The target is three-finger toxin 2 from Micrurus.

Target sequence: MKTLLLTMAMVGFMCLESVHTRICIGLGRWLYVSPVKCLEGENLCYSAFKMNPVFGIEQIRGCTKDCTYPEPVLSIECCSTDKCNDLL

Starting nanobody, numbered sequentially along the chain: QVQLQESGGGLVQAGGSLRLSCAASGNTSSIKVTGWYRQAPGKERELVAGISNVGNTDYADSVKGRFTISRDNAKNTVYLQMNSLKPEDTAVYYCAVWVRPGRPGSGAPEYWGQGTQVTVSS

This is the structural model for those sequences.
């Protein structure tokens, strides 16, 4: 009884803690657009627009936890499947 | 496809005002962001202001407090209200848009208008 309950709880707990590393379109090596692996807890992909004083309006893509960006943006859109932000 | 038509440019005295319009046609529901750019003779094109389809705006430092960008969704038109104009605001003004679906790997606007001349005299 206790062993079965503990085993079922451990299996359920491990399933809930299963980690999927999100893959999003972002700036990869050499500063060009490519798939990148997200950090732990970043399960969303984003596309945002910001004003850059040098380059003008810039579309940026990457990984996010909560569909926010730490700087002011004109807009941000998020999605929850690998590379989904490619066409945002 | 999106087509953009600017209007409202002209000659104005320093301290005066103009309102530019950027009317969009075609697949206008695809537009995510509209920007106003300007280019003075012998200079590179520069961003003036931007507005997103959710209504957020931002401005170049040189025009903050003097220019206001706005959108009328029923008319598919973005406006640039330019107040307290200075001779250094003299340029051809262009509107440009980013659309959905975007082009992977491109940071440039997908579509541009033809431009409208603004001339501010002393």

All structures here are models, and the binding effects estimated from them have not been tested by experiment.

## Round 1: Gly50 and Tyr59

Changing the binder's Gly50 to Asn and Tyr59 to Gly, both in CDR2, gives a large predicted loss. Originally, both graze target Met51, and Gly50 also brushes Ile57 and Leu74. The variant has no reliable binding pose. Asn may crowd this hydrophobic patch, or losing Tyr may unsettle CDR2.

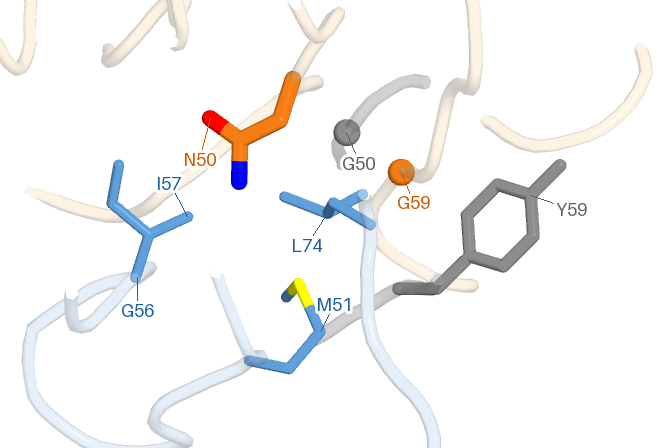
Gly50 to Asn and Tyr59 to Gly near Met51, Ile57 and Leu74, with old side chains gray, new ones orange and target residues blue. The close-ups each come from a single predicted structure, whose polar contacts are dashed; the discussion ignores those that don't recur across predictions.

## Round 2: Ser52 and Gly102

Ser52 to Leu in CDR2, with Gly102 to Tyr in CDR3, is expected to reduce affinity sharply. Ser52 rests against target Leu74 and hydrogen-bonds to its backbone, while Gly102 only skims the toxin's Leu87 and Leu88. No convincing complex emerges. Leu lacks Ser's hydroxyl, a plausible cost, though either edit could be responsible.

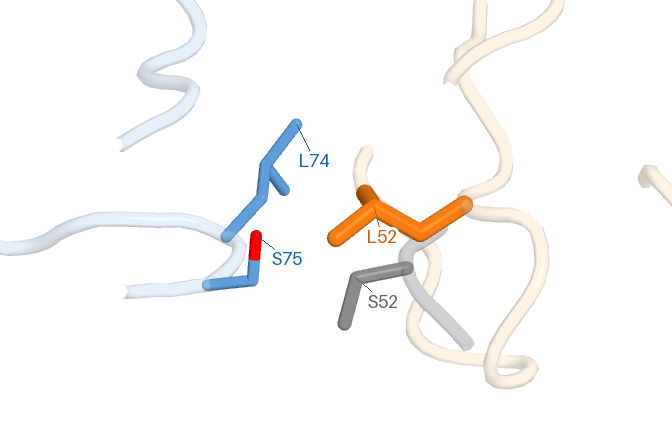
Ser52 to Leu beside target Leu74 and Ser75.

## Round 3: Asp58 and Glu110

Asp58 to Tyr in CDR2 and Glu110 to Gln in CDR3 are together predicted to be beneficial. Tyr58 contacts target Met51 as Asp did, and an aromatic ring probably suits that thioether better than a charge. Position 110 has no lasting contact either way. Binder Gly107 gains a backbone hydrogen bond with target Gln59, while framework Leu47 loses its packing on Met51. The edits' shares cannot be separated, and both enter the running best.

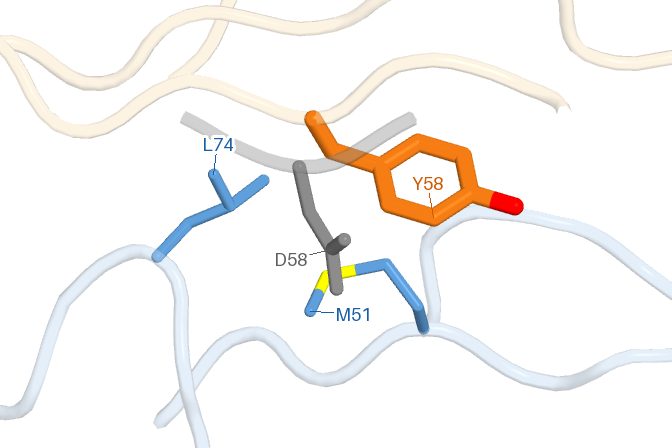
Asp58 to Tyr near target Met51 and Leu74.

## Round 4: Gly107

Gly107 to Val in CDR3 is expected to enhance affinity. Val packs against target Phe55 and Glu58, and the backbone bond with target Gln59 passes to binder Ser106. Binder Val33 loses contact with the toxin's Ile57. The likely benefit is added nonpolar packing while the loop stays anchored. Val107 is carried forward.

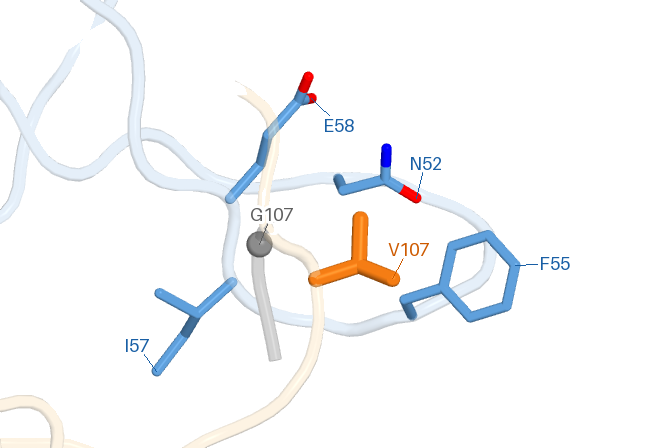
Gly107 to Val near target Phe55 and Glu58, with the old binder laid onto the new pose.

## Round 5: Trp98 and Val99

A large predicted loss follows Trp98 to Leu and Val99 to Arg in CDR3. Trp98 lies across target Phe49, Ile57 and Gln59, whereas Val99 makes no consistent contact. The variant cannot be placed confidently, so the cause is unclear.

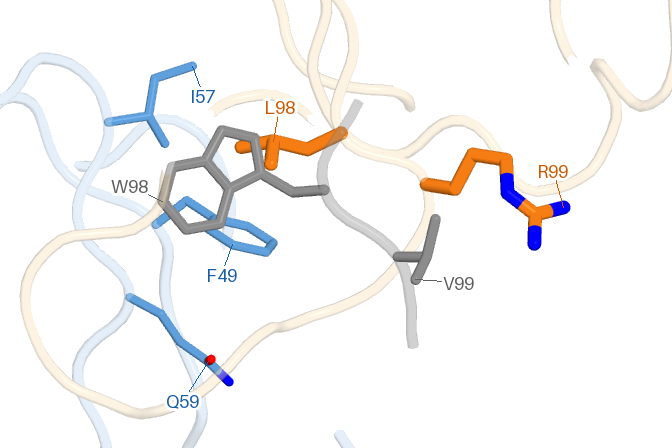
Trp98 to Leu and Val99 to Arg, with target Phe49, Ile57 and Gln59.

## Round 6: Trp98

Trp98 to Leu alone is predicted to be strongly deleterious. Again there is no dependable pose, so Arg99 is not needed for that result. In this background, the broad indole over target Phe49, Ile57 and Gln59 seems to provide support that Leu cannot.

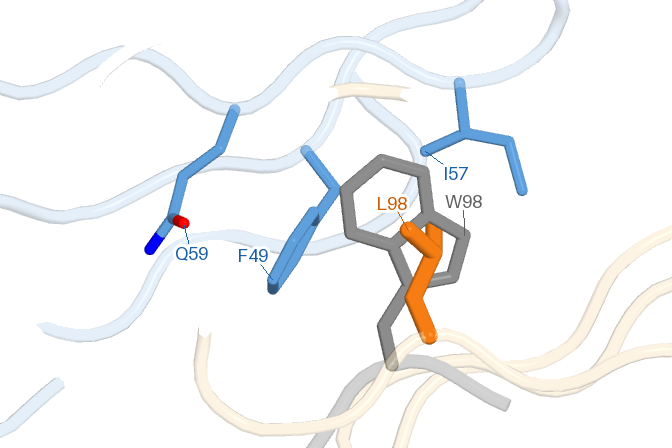
Trp98 to Leu facing target Phe49, Ile57 and Gln59.

## Round 7: Gly102

Gly102 to Gln is expected to reduce affinity. Gly sits lightly against target Gln59, Arg61 and Leu88, and the new side chain packs on Gln59. That added contact does not explain the loss. Perhaps this part of CDR3 needs glycine's backbone freedom.

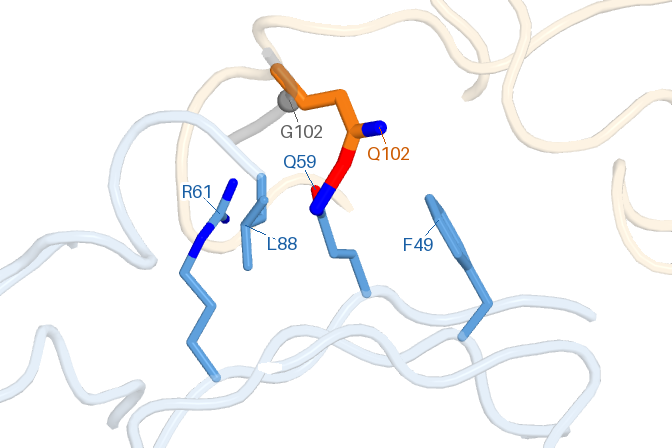
Gly102 to Gln among target Gln59, Arg61 and Leu88.

## Round 8: Asn53 and Val107

Pairing Asn53 to Ser in CDR2 with Val107 to Pro yields a predicted loss. Position 53 gives up a faint contact with target Ser75. Pro107 keeps target Phe55 but not Glu58, and binder Ser106 loses its bond to Gln59, although Val33 regains Ile57. Proline may constrain the loop awkwardly, but its effect is not isolated.

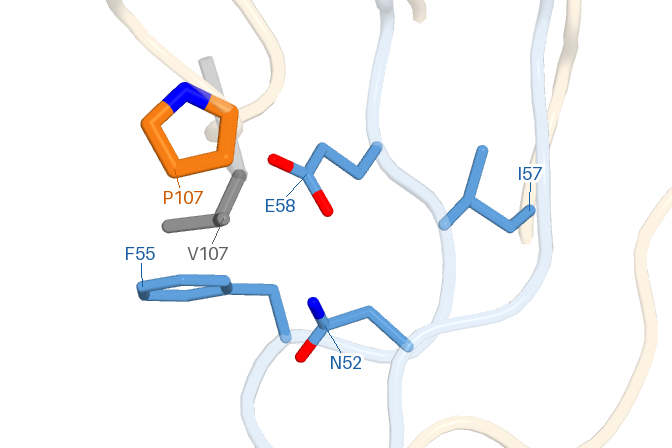
Val107 to Pro near target Phe55 and Glu58.

## Round 9: Ser29

Ser29 to Gly in CDR1 is predicted to be neutral. Neither residue engages the toxin steadily, which fits the lack of change. The running best keeps Ser.

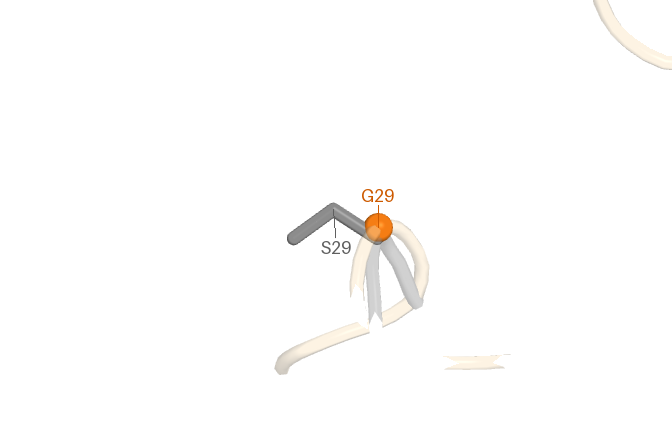
Ser29 to Gly, with no target residue close enough to draw.

## Round 10: Gly102

On its own, Gly102 to Tyr is predicted to be deleterious. The ring packs against target Gln59, but binder Ser106 loses its bond to that residue, and Val107 comes off target Phe55 and Glu58. Bulk here appears to disturb contacts farther along CDR3.

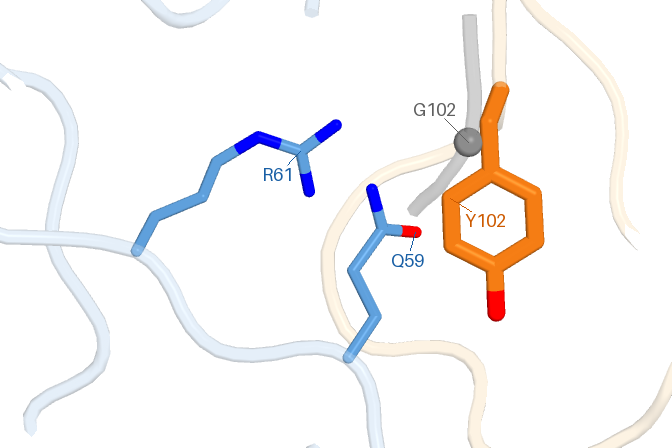
Gly102 to Tyr beside target Gln59 and Arg61.

## Round 11: Tyr58 and Trp98

Tyr58 to Leu with Trp98 to Leu is expected to reduce affinity greatly. Leu58 reaches beyond target Met51 to Pro72, Val73 and Leu74, and binder Val33 and Leu47 recover packing. Leu98 retains target Phe49 and Ile57 but misses Gln59, and the Ser106 bond to Gln59 disappears. The extra hydrophobic contacts apparently cannot offset the loss seen with Leu98 alone.

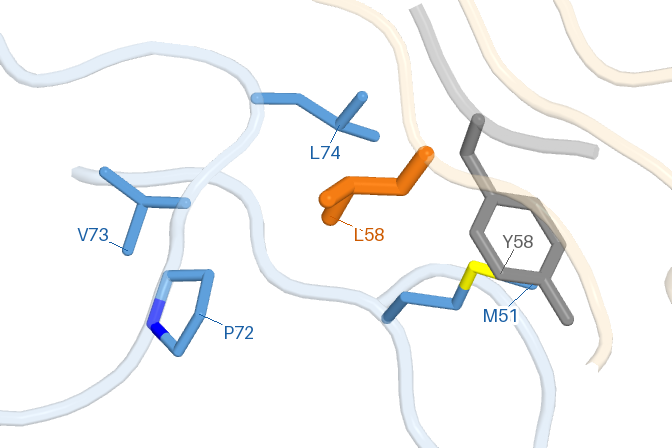
Tyr58 to Leu with target Met51, Pro72, Val73 and Leu74.

## Round 12: Val33 and Arg100

Val33 to Glu in CDR1 and Arg100 to Tyr in CDR3 bring a steep predicted loss. In the running best, Val33 contacts target Phe49, and Arg100 lies along target Leu87 and Leu88. The variant lacks a trustworthy pose. Burying a carboxylate beside Phe49 could be costly, though Tyr100 may also contribute.

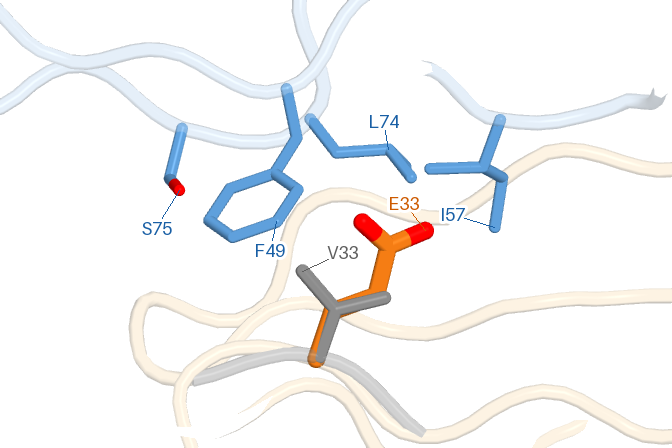
Val33 to Glu near target Phe49, Ile57 and Leu74, with the variant laid onto the earlier pose.

## Round 13: Gly102 and Val107

Together, Gly102 to Trp and Val107 to Leu are predicted to be highly deleterious. Trp finds no stable contact, and Leu keeps target Glu58 but loses Phe55. Binder Arg100 leaves target Leu88, and the Ser106 bond to Gln59 breaks. The larger side chains probably reshape CDR3 unfavorably.

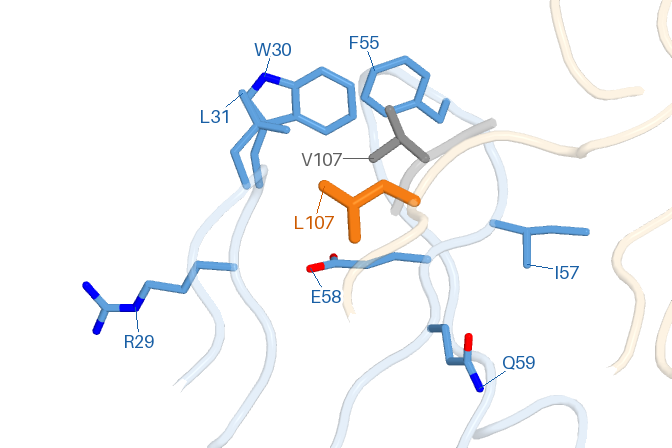
Val107 to Leu near target Phe55, Glu58 and Gln59.

## Round 14: Tyr58 and Val107

Tyr58 to Asn plus Val107 to Gly produces a predicted loss. Asn still touches target Met51, but Gly only grazes Ile57 and Gln59. Binder Val33 and Leu47 regain packing, and Arg103 forms a backbone hydrogen bond to target Arg61, while Arg100 loses Leu88 and Ser106 loses its Gln59 bond. Removing Val's packing likely matters, consistent with round 4.

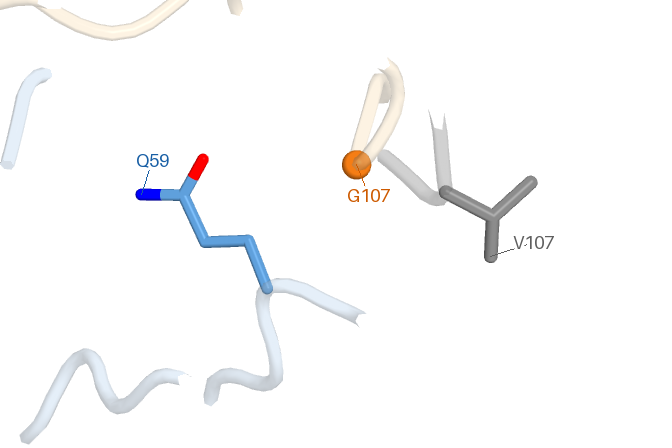
Val107 to Gly near target Gln59, with the old binder laid onto the new pose.

## Round 15: Trp98 and Ser106

Trp98 to Val with Ser106 to Thr is expected to reduce affinity substantially. Both original residues engage target Gln59, and the variant has no credible pose. Val may cover too little of target Phe49 and Ile57, or branched Thr may strain the loop.

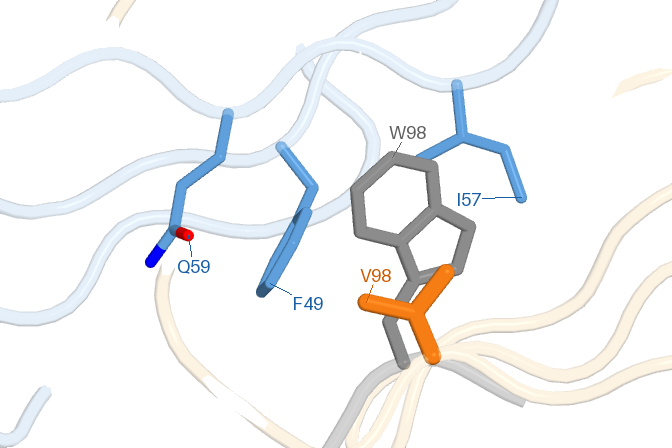
Trp98 to Val facing target Phe49, Ile57 and Gln59.

## Round 16: Trp98 and Pro109

Trp98 to Leu with Pro109 to Glu in CDR3 gives a predicted gain, and both edits are kept. The pose shifts, with Leu98 on target Phe49 and Ile57. Binder Val33 adds Ile57 and Leu74, and framework Tyr37 packs on target Gly56. In exchange, Arg100 loses Leu88, Val107 loses Phe55, and Ser106 loses its Gln59 bond.

Position 109 has no steady contact before or after, yet Glu109 is the only difference from round 6. Replacing the rigid proline may let CDR3 settle around the smaller Leu. Glu109 is never tried alone.

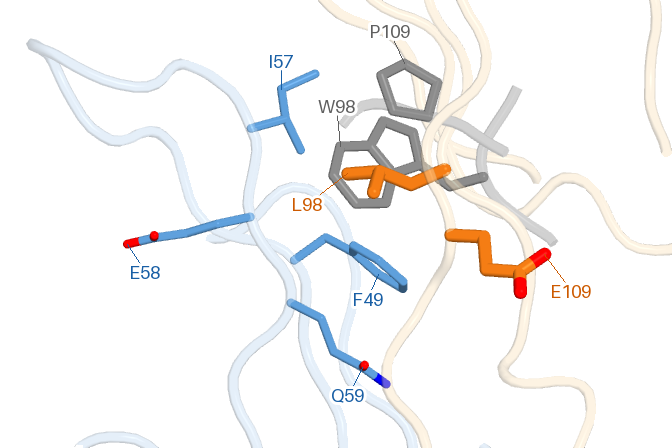
Trp98 to Leu and Pro109 to Glu, with target Phe49, Ile57, Glu58 and Gln59.

## What the predictions favor

The overall best carries Tyr58, Leu98, Val107, Glu109 and Gln110. It has a confidently modeled interface and a large predicted gain over the start.

Final sequence: QVQLQESGGGLVQAGGSLRLSCAASGNTSSIKVTGWYRQAPGKERELVAGISNVGNTYYADSVKGRFTISRDNAKNTVYLQMNSLKPEDTAVYYCAVLVRPGRPGSVAEQYWGQGTQVTVSS

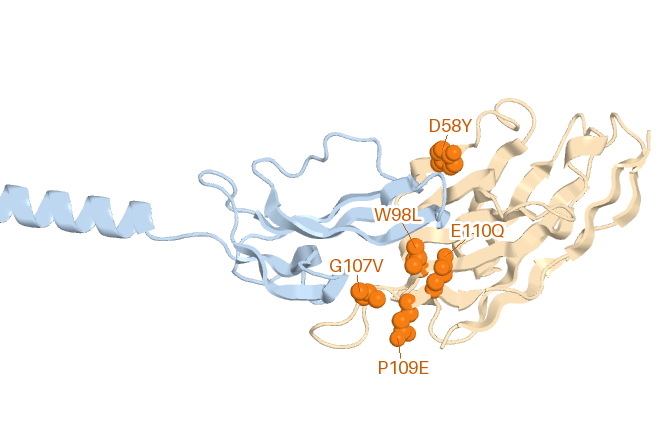
The final complex, with the target pale blue, the binder pale orange and the changed side chains as orange spheres.

The predictions favor hydrophobic cover for the toxin's Phe49, Met51, Ile57 and Leu74, supplied by binder Val33, Leu47, Tyr58 and Leu98. Polar anchors surround this patch. Binder Ser52 and Asn56 hydrogen-bond to the backbone of target Leu74, Tyr37 does the same with Ile57, and Lys32 forms a salt bridge with target Glu77. In CDR3, Gly105, Ser106 and Ala108 make backbone hydrogen bonds to target Asp86, Arg61 and Gln59, respectively.

The models prefer Gly at binder position 102 and, in the earlier pose, Val at 107. Avoid enlarging residue 102, and treat Leu98 and Glu109 as a pair, since every variant that shrinks Trp98 while keeping Pro109 shows a large predicted loss. Charge at binder position 33 and bulk at 50 or 52 also look risky, though that evidence comes only from paired edits.